The starting design was an antibody Fv set against a bacterial RelE/ParE family toxin, from a type II toxin-antitoxin system of Pseudomonadota.

The target: MNLKPTKQALKAISKLDAKQYRQVVSAILALLSNPEPHDSQKLRGAPRGERRLDVGEYRVIYSFDDNSVEVLVVGKRNDGDVYSAWERSK

The starting design: VH: EVQLVQSGAEVKKPGESLKISCKGSGYTFTDYFIGWVRQMPGKGLEWMGIIYPDDSSTRYSPSFQGQVTISADKSITTAYLQWSSLKASDTAMYYCARIDTYSNSDALDLWGQGTLVTVSS VL: DIVMTQTPLSSPVTLGQPASISCRSSQSLDKYEEIPSLSWLQQRPGQPPRLLIYELSKRFSGVPDRFSGSGAGTDFTLKISRVEAEDVGVYYCMQTFFGPFTFGGGTKVEIK

This is the structural model for those sequences.
């Protein structure tokens, strides 16, 4: 399985402090082994089955297929900017 | 035992400063958010703001932005709510609550006992 | 900010009869999430609030099954199937979908 972060996701990840970077990146890498972990959920209005995963104060929006996990948006949870960014990335 | 224990009741005069505390125990403090809630006498609940103690990231309700300071000291598993200059209108019960970010529910599953703050001349 | 509007303000109920509390949000709570981040809290007289229902309809640990939550979009309901004396208090809905988090105005349940 291949990991495909968007430029927006990589930029958001690069701004994390060291502990949050490790936690968020570890959770993202775990998606390569299990793309539907119990603590993720499917998003409504997601024609490609996009899901969210929350890690500390951060929310990760991603999709996957048989070959890859695509990380679409990383941002703060309970902040409208994550969903606005996802709407723009559709 | 999993609990949030708040500091005791306070009687203050307008213009005085105050810092009240909320100590978490029995769980990993840095895995959860702490929120502060005001209840004025005879009134409903009001959301004041939230802190993630692990990195001290804070967000305030617009009504409370610039009116209070929310902080935490993760080394002693304690969150704080602070006023630099109290007003009579700050008279209320103040609760801290844990937000369950660990299981992704965002539910306020644990509440402190409350701290009554009375501000009168 | 998402405004949460509760009705009724007061719900006097005969012991053993059902109670129903309505909560309406100013914005959809399930636009992006299939399960809304909507909770119900109970505050008994002289006590701090406690969690009853989270994620729309899930009962918190130790909450009796006479409490149930339901709804969709902007309209949500807490039901108490058979009111007991210990259910006296004020009930609040709360959204944690979008910061700042907001409460409903509260509904007082009392025995008549």

All structures and outcomes here were model predictions, untested by experiment. H: and L: mark the binder's heavy and light chains, target residues carry no prefix, and numbering runs sequentially along each chain.

On one side, heavy-chain loops CDR-H1 and CDR-H2 covered Gly56 and Glu57 and reached a helix at Lys19. In the middle, CDR-H3 and CDR-L3 converged on the loop bearing Arg77 and Asn78. On the other side, acidic CDR-L1 faced Arg44, Arg52 and Arg59. Each design was built on, and compared with, the best so far, which we'll call the template.

## Design 1

We began with H:Tyr102His in CDR-H3 and L:Phe97Leu in CDR-L3. The tyrosine had no stable contact, and the phenylalanine only grazed Asn78 and Tyr83.

The pair ranked far higher and became the template. H:His102 brushed Asp39, the L:Leu97 backbone hydrogen-bonded to Asn78, and contacts with Arg52 and Arg44 appeared elsewhere. Smaller side chains may have let the loops settle, though neither swap could be credited alone.

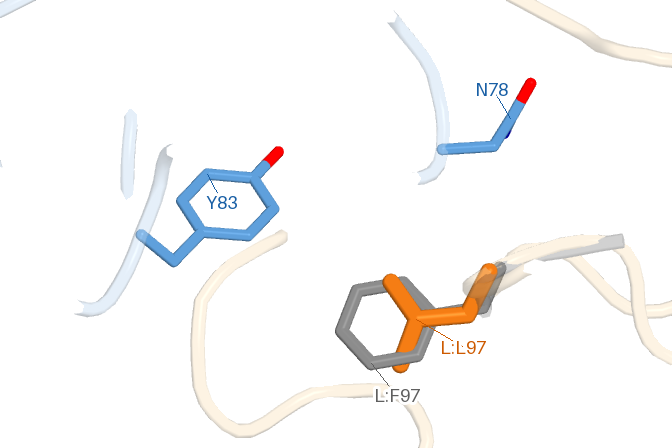
L:Phe97Leu beside Asn78 and Tyr83, with the old side chain gray, the new one orange and target residues blue. These views use one predicted model apiece and draw its polar contacts as dashes; only those that persist from model to model count as bonds in the text.

## Design 2

Next came H:Ser103Leu and H:Asn104Lys in CDR-H3. The serine skimmed Arg77; the asparagine rested on Asp39 and bonded to Arg52 through its backbone.

The ranking hardly moved, so the template stayed. The lysine added a backbone bond to Gln41 while the leucine found no partner, perhaps an even trade.

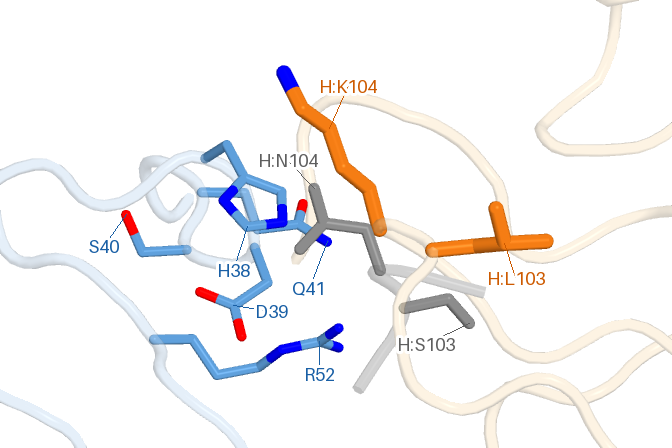
H:Asn104Lys and H:Ser103Leu near Asp39, Gln41 and Arg52.

## Design 3

H:His102Ala trimmed away the ring that lightly touched Asp39.

This design came out far behind in the prediction, and could not be placed reliably on the target. So faint a contact did not explain the loss; the histidine may also have supported the loop's shape.

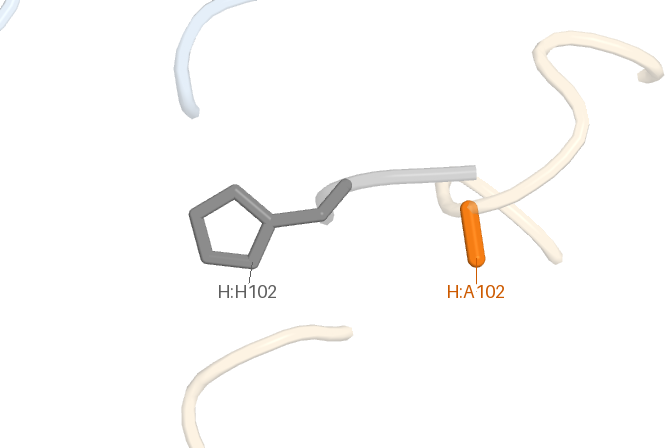
H:His102Ala, with no target residue close enough to draw.

## Design 4

Here H:Arg59Lys joined L:Asp30Asn, L:Tyr32Phe and L:Phe98Asp. H:Arg59 had bonded to the Arg77 backbone, and the backbones of L:Asp30 and L:Tyr32 to Arg44. Both aromatic rings lay against the helix around Tyr83.

It ranked far lower. The binder sat differently, with L:Phe32 on Val73 and Gly75, H:Lys59 on Trp86, and the other two new residues disengaged. Putting a charge where a ring had packed was one plausible cause.

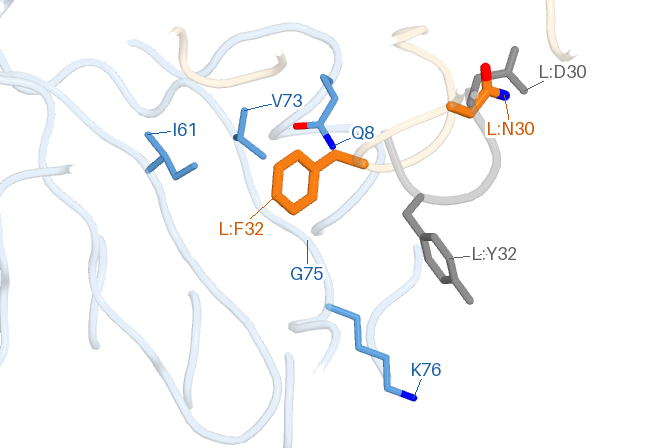
L:Tyr32Phe and L:Asp30Asn near Val73 and Gly75, with the old binder laid onto the new pose.

## Design 5

L:Gly99Thr added a side chain in CDR-L3, where glycine made a backbone-to-backbone hydrogen bond with Asn78.

The result was predicted to bind better and was carried forward. Threonine kept that bond and added its own to the Asn78 backbone, while L:Phe98 also settled against Asn78. A side chain that reached this residue probably tightened the fit.

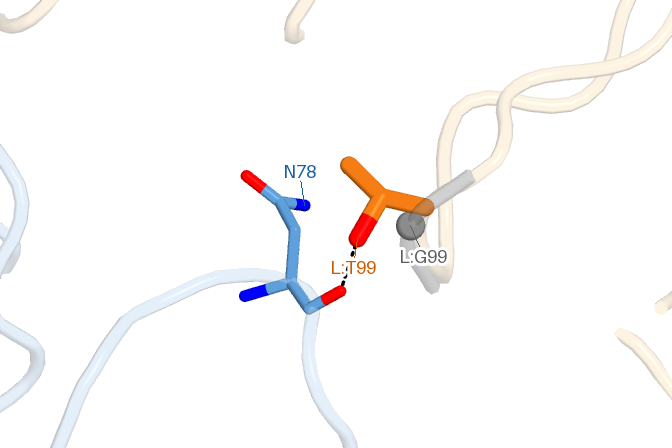
L:Gly99Thr beside Asn78.

## Design 6

This design combined H:Asp55Ser, H:Thr101Arg, H:Asn104Lys and L:Ser37Ala. H:Asp55 bonded to Gln20 but sat near Glu57, another acid. The H:Thr101 and H:Asn104 backbones bonded to Arg77 and Gln41 respectively, and L:Ser37 had no lasting contact.

It came out ahead, and all four swaps entered the template. H:Ser55 only brushed Gln20 and Glu57, H:Arg101 kept the backbone bond, and L:Ala37 stayed clear. H:Lys104 lay against Asp39, its backbone bonding to Gln41 and Arg52. Less repulsion at Glu57 and a positive charge near Asp39 may both have helped.

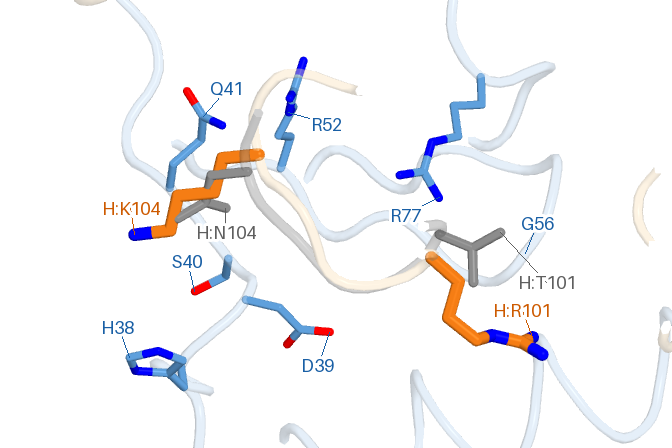
H:Asn104Lys and H:Thr101Arg near Asp39, Gln41, Arg52 and Arg77.

## Design 7

H:Asp54Ile replaced a CDR-H2 aspartate that formed a salt bridge with Lys19 and a hydrogen bond with Gln23.

The design ranked lower. Isoleucine leaned on Lys19 and retained a backbone bond to it, but nonpolar contact apparently could not repay the lost polar interactions.

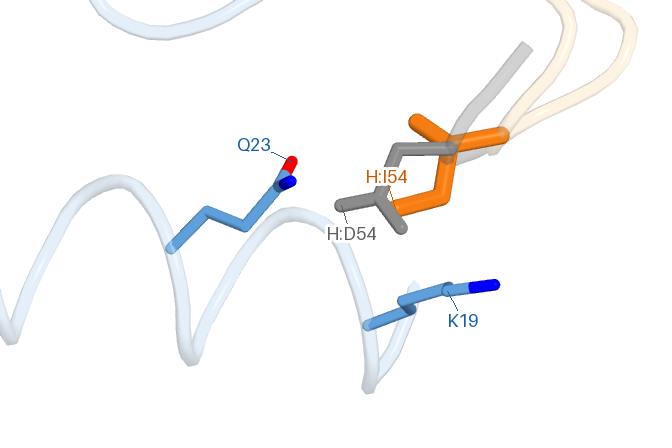
H:Asp54Ile beside Lys19 and Gln23.

## Design 8

What about H:His102Lys? In this template, the histidine hydrogen-bonded to Asp39.

Lysine was predicted to bind far worse. It merely grazed Arg77, and the pose shifted, costing bonds to Gln23 and Arg77 elsewhere. Positive charge alone seemed no substitute for histidine's shape and bonding geometry.

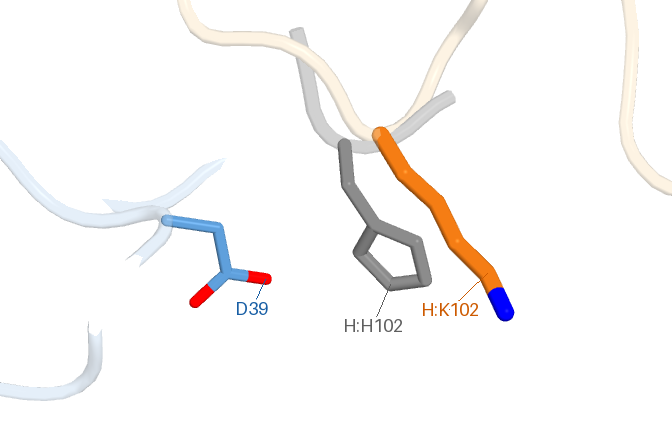
H:His102Lys with Asp39.

## Design 9

H:His102Gln and H:Asp106Gln changed CDR-H3 together. The histidine held Asp39. The aspartate formed a salt bridge with Arg77 and bonded to Asn78, though it lay near the target's Asp54.

This pair fell far behind. H:Gln102 scarcely reached Asp39, and H:Gln106 hydrogen-bonded to Arg77 and Asn78 without the charge pairing. Either loss could have outweighed any relief from repulsion.

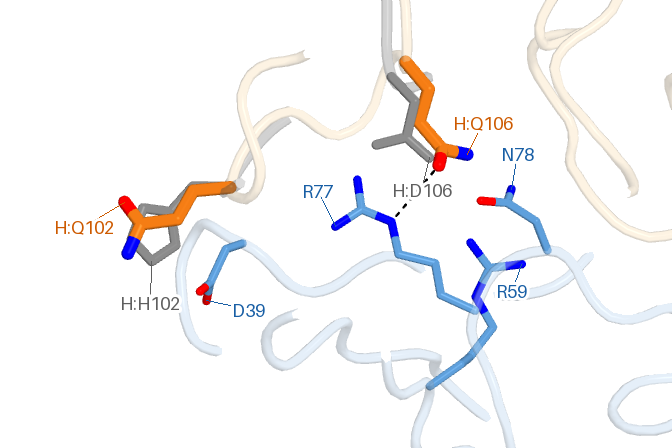
H:Asp106Gln and H:His102Gln near Asp39, Arg59, Arg77 and Asn78.

## Design 10

L:Thr99Phe put a ring in place of the threonine bonded to the Asn78 backbone.

The prediction was about level, and threonine was retained. Phenylalanine kept the backbone bond and traded the side-chain bond for packing on Asn78, suggesting that either kind of contact served.

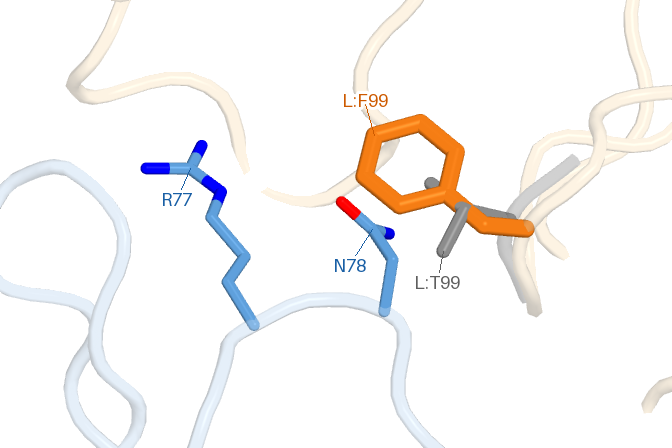
L:Thr99Phe beside Arg77 and Asn78.

## Design 11

In CDR-H2 came H:Ser55Tyr and H:Ser57Tyr. The first serine skimmed Gln20 and Glu57; the second hydrogen-bonded to Glu57.

Together they ranked far lower. H:Tyr55 lay along Lys19, Gln20 and Gln23, bonding to the last, while H:Tyr57 touched Glu57 without a hydrogen bond. H:Ser103 also lost its bond to Arg77, so the added bulk may have disturbed the seating.

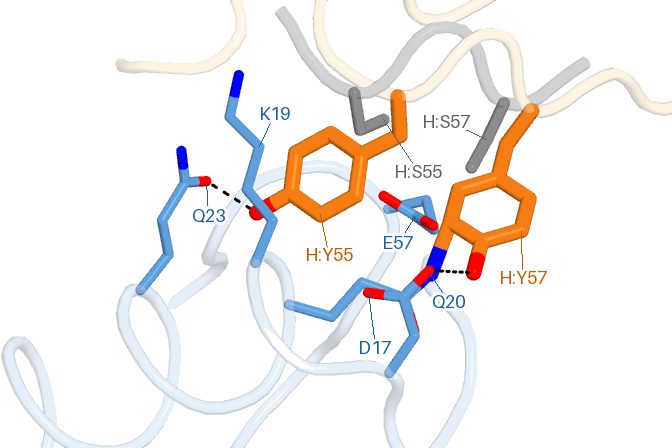
H:Ser55Tyr and H:Ser57Tyr near Lys19, Gln20, Gln23 and Glu57.

## Design 12

The swaps were H:Tyr52Leu, H:Asp54Lys, H:Ser103Ile and L:Phe98Gly. In that order, the old residues rested on Glu57, paired with Lys19, made a backbone bond to Arg77, and covered Asn78 through Gly80 plus Tyr83.

Predicted binding was far worse, and no dependable pose emerged. A lysine facing Lys19 and a missing ring were reasonable suspects, but there were no contacts to check.

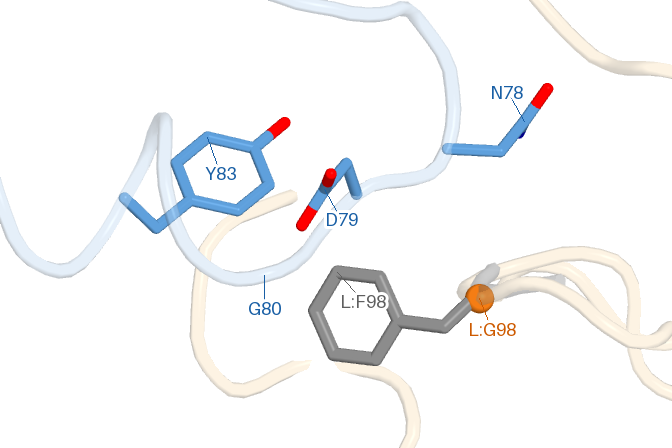
L:Phe98Gly near Asn78, Asp79, Gly80 and Tyr83, with the variant laid onto the template's pose.

## Design 13

H:Phe33Gln and H:Tyr52Asn arrived with L:Asp30Trp and L:Lys31Gly. The two rings had covered Gly56, Glu57 and Arg77. L:Asp30 formed a salt bridge with Arg44, which L:Lys31 just reached.

The design came out far behind. H:Asn52 bonded to Glu57 and L:Trp30 lay on Arg44, but H:Gln33 and L:Gly31 made only glancing contacts. These presumably could not replace the rings and the salt bridge.

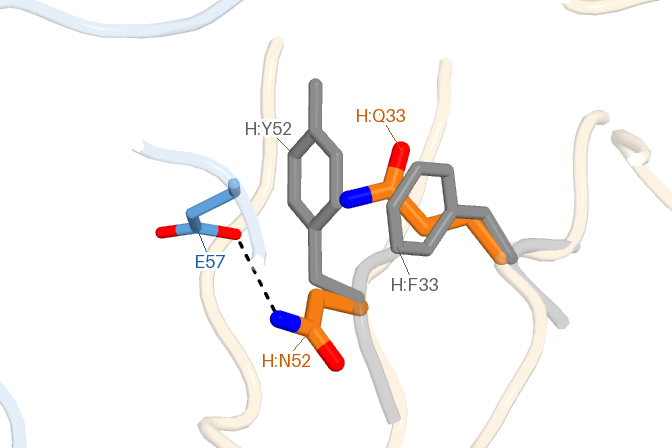
H:Phe33Gln and H:Tyr52Asn beside Glu57, with the old binder laid onto the new pose.

## Design 14

H:His102Tyr and L:Leu97Phe restored starting residues, alongside H:Asp54Tyr and L:Thr99Ile. The histidine had bonded to Asp39, the aspartate to Lys19 and Gln23, and both light-chain residues to Asn78.

This ranked far below the template. Backbone bonds to Asn78 survived, but H:Tyr102 lost touch with the target and H:Tyr54 met Lys19 without a salt bridge. Earlier single swaps made those heavy-chain positions the likelier causes.

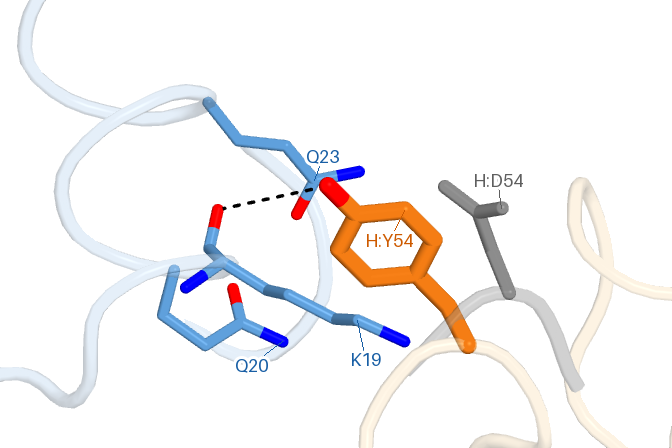
H:Asp54Tyr beside Lys19, Gln20 and Gln23.

## Design 15

H:Ser103Leu accompanied three reversions: H:Ser55Asp, H:Lys104Asn and L:Thr99Gly. H:Ser103 had bonded to Arg77 and L:Thr99 to Asn78. H:Ser55 grazed Gln20 and Glu57, while H:Lys104 engaged Asp39, Gln41 and Arg52.

It was predicted to bind far worse. The leucine disengaged, the asparagine held only Gln41, and the glycine kept only its backbone bond. H:Asp55 rested on Lys19, and H:Tyr52 and H:Ser57 let go of Glu57. Several losses probably added up.

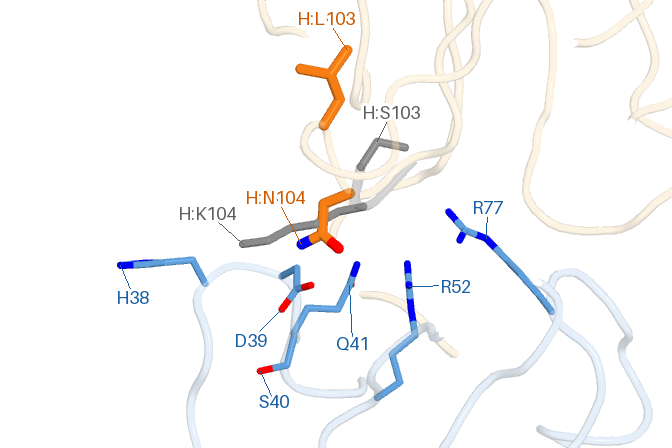
H:Lys104Asn and H:Ser103Leu near Asp39, Gln41, Arg52 and Arg77.

## Design 16

H:Lys104Asn returned with L:Phe98His, changing the lysine against Asp39 and the ring spread over Asn78, Asp79, Gly80 and Tyr83.

The prediction put it far behind. The asparagine contacted only Gln41, and the histidine just skimmed the phenylalanine's patch. A smaller, more polar ring may have fitted poorly, though the two effects could not be separated.

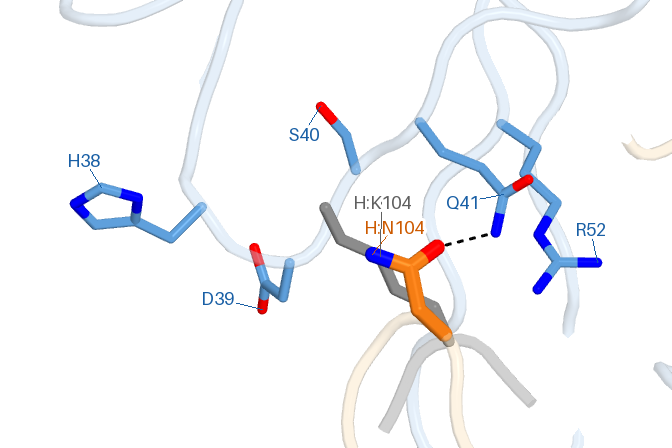
H:Lys104Asn near Asp39, Gln41 and Arg52.

## Design 17

L:Lys31Val and L:Glu33Arg altered CDR-L1. The lysine brushed Arg44; the glutamate formed salt bridges with Arg52 and Arg59 and bonded to Tyr83.

The pair ranked far lower. Valine made no stable contact, L:Arg33 faced two target arginines, and L:Tyr32 lost its backbone bond to Arg44. Charge repulsion was the likely reason.

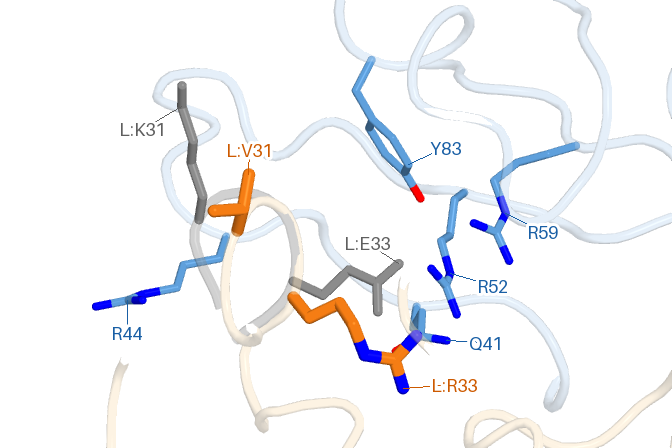
L:Glu33Arg and L:Lys31Val near Arg44, Arg52, Arg59 and Tyr83.

## What the predictions favored

Design 6 was the overall best, ranking far above the start with a confidently predicted interface. It carried H:Asp55Ser, H:Thr101Arg, H:Tyr102His, H:Asn104Lys, L:Ser37Ala, L:Phe97Leu and L:Gly99Thr.

Its sequence: VH: EVQLVQSGAEVKKPGESLKISCKGSGYTFTDYFIGWVRQMPGKGLEWMGIIYPDSSSTRYSPSFQGQVTISADKSITTAYLQWSSLKASDTAMYYCARIDRHSKSDALDLWGQGTLVTVSS VL: DIVMTQTPLSSPVTLGQPASISCRSSQSLDKYEEIPALSWLQQRPGQPPRLLIYELSKRFSGVPDRFSGSGAGTDFTLKISRVEAEDVGVYYCMQTLFTPFTFGGGTKVEIK

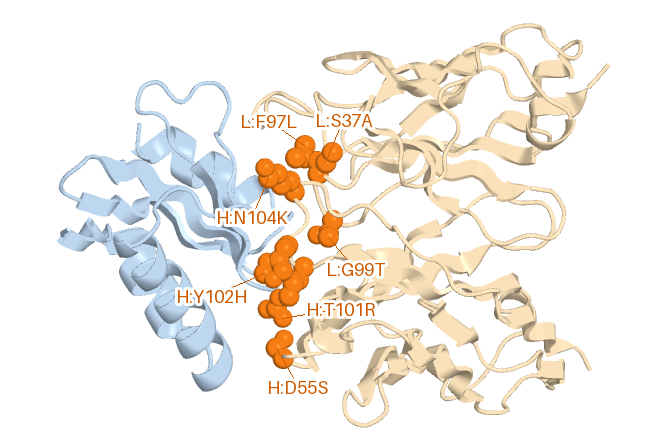
The whole final complex, target pale blue and binder pale orange, with side chains that differ from the start as orange spheres.

So what did this target want? At the center, the predictions favored a close hold on Arg77 and Asn78: backbone bonds from CDR-H3 and CDR-L3, the charge of H:Asp106, and a side chain reaching Asn78, as L:Thr99 or L:Phe99 did. Around that, they favored acids opposite basic residues, with H:Asp54 at Lys19, L:Asp30 at Arg44, and L:Glu33 at Arg52 and Arg59.

H:His102 near Asp39 was especially well supported, since both single replacements ranked far lower. Combined swaps pointed, less certainly, to keeping H:Lys104, the small polar H:Ser55 and H:Ser57, and the rings of H:Phe33, H:Tyr52, L:Tyr32 and L:Phe98. The changes to avoid, by these predictions, were reversing paired charges, stripping out packed rings and crowding the surface around Glu57.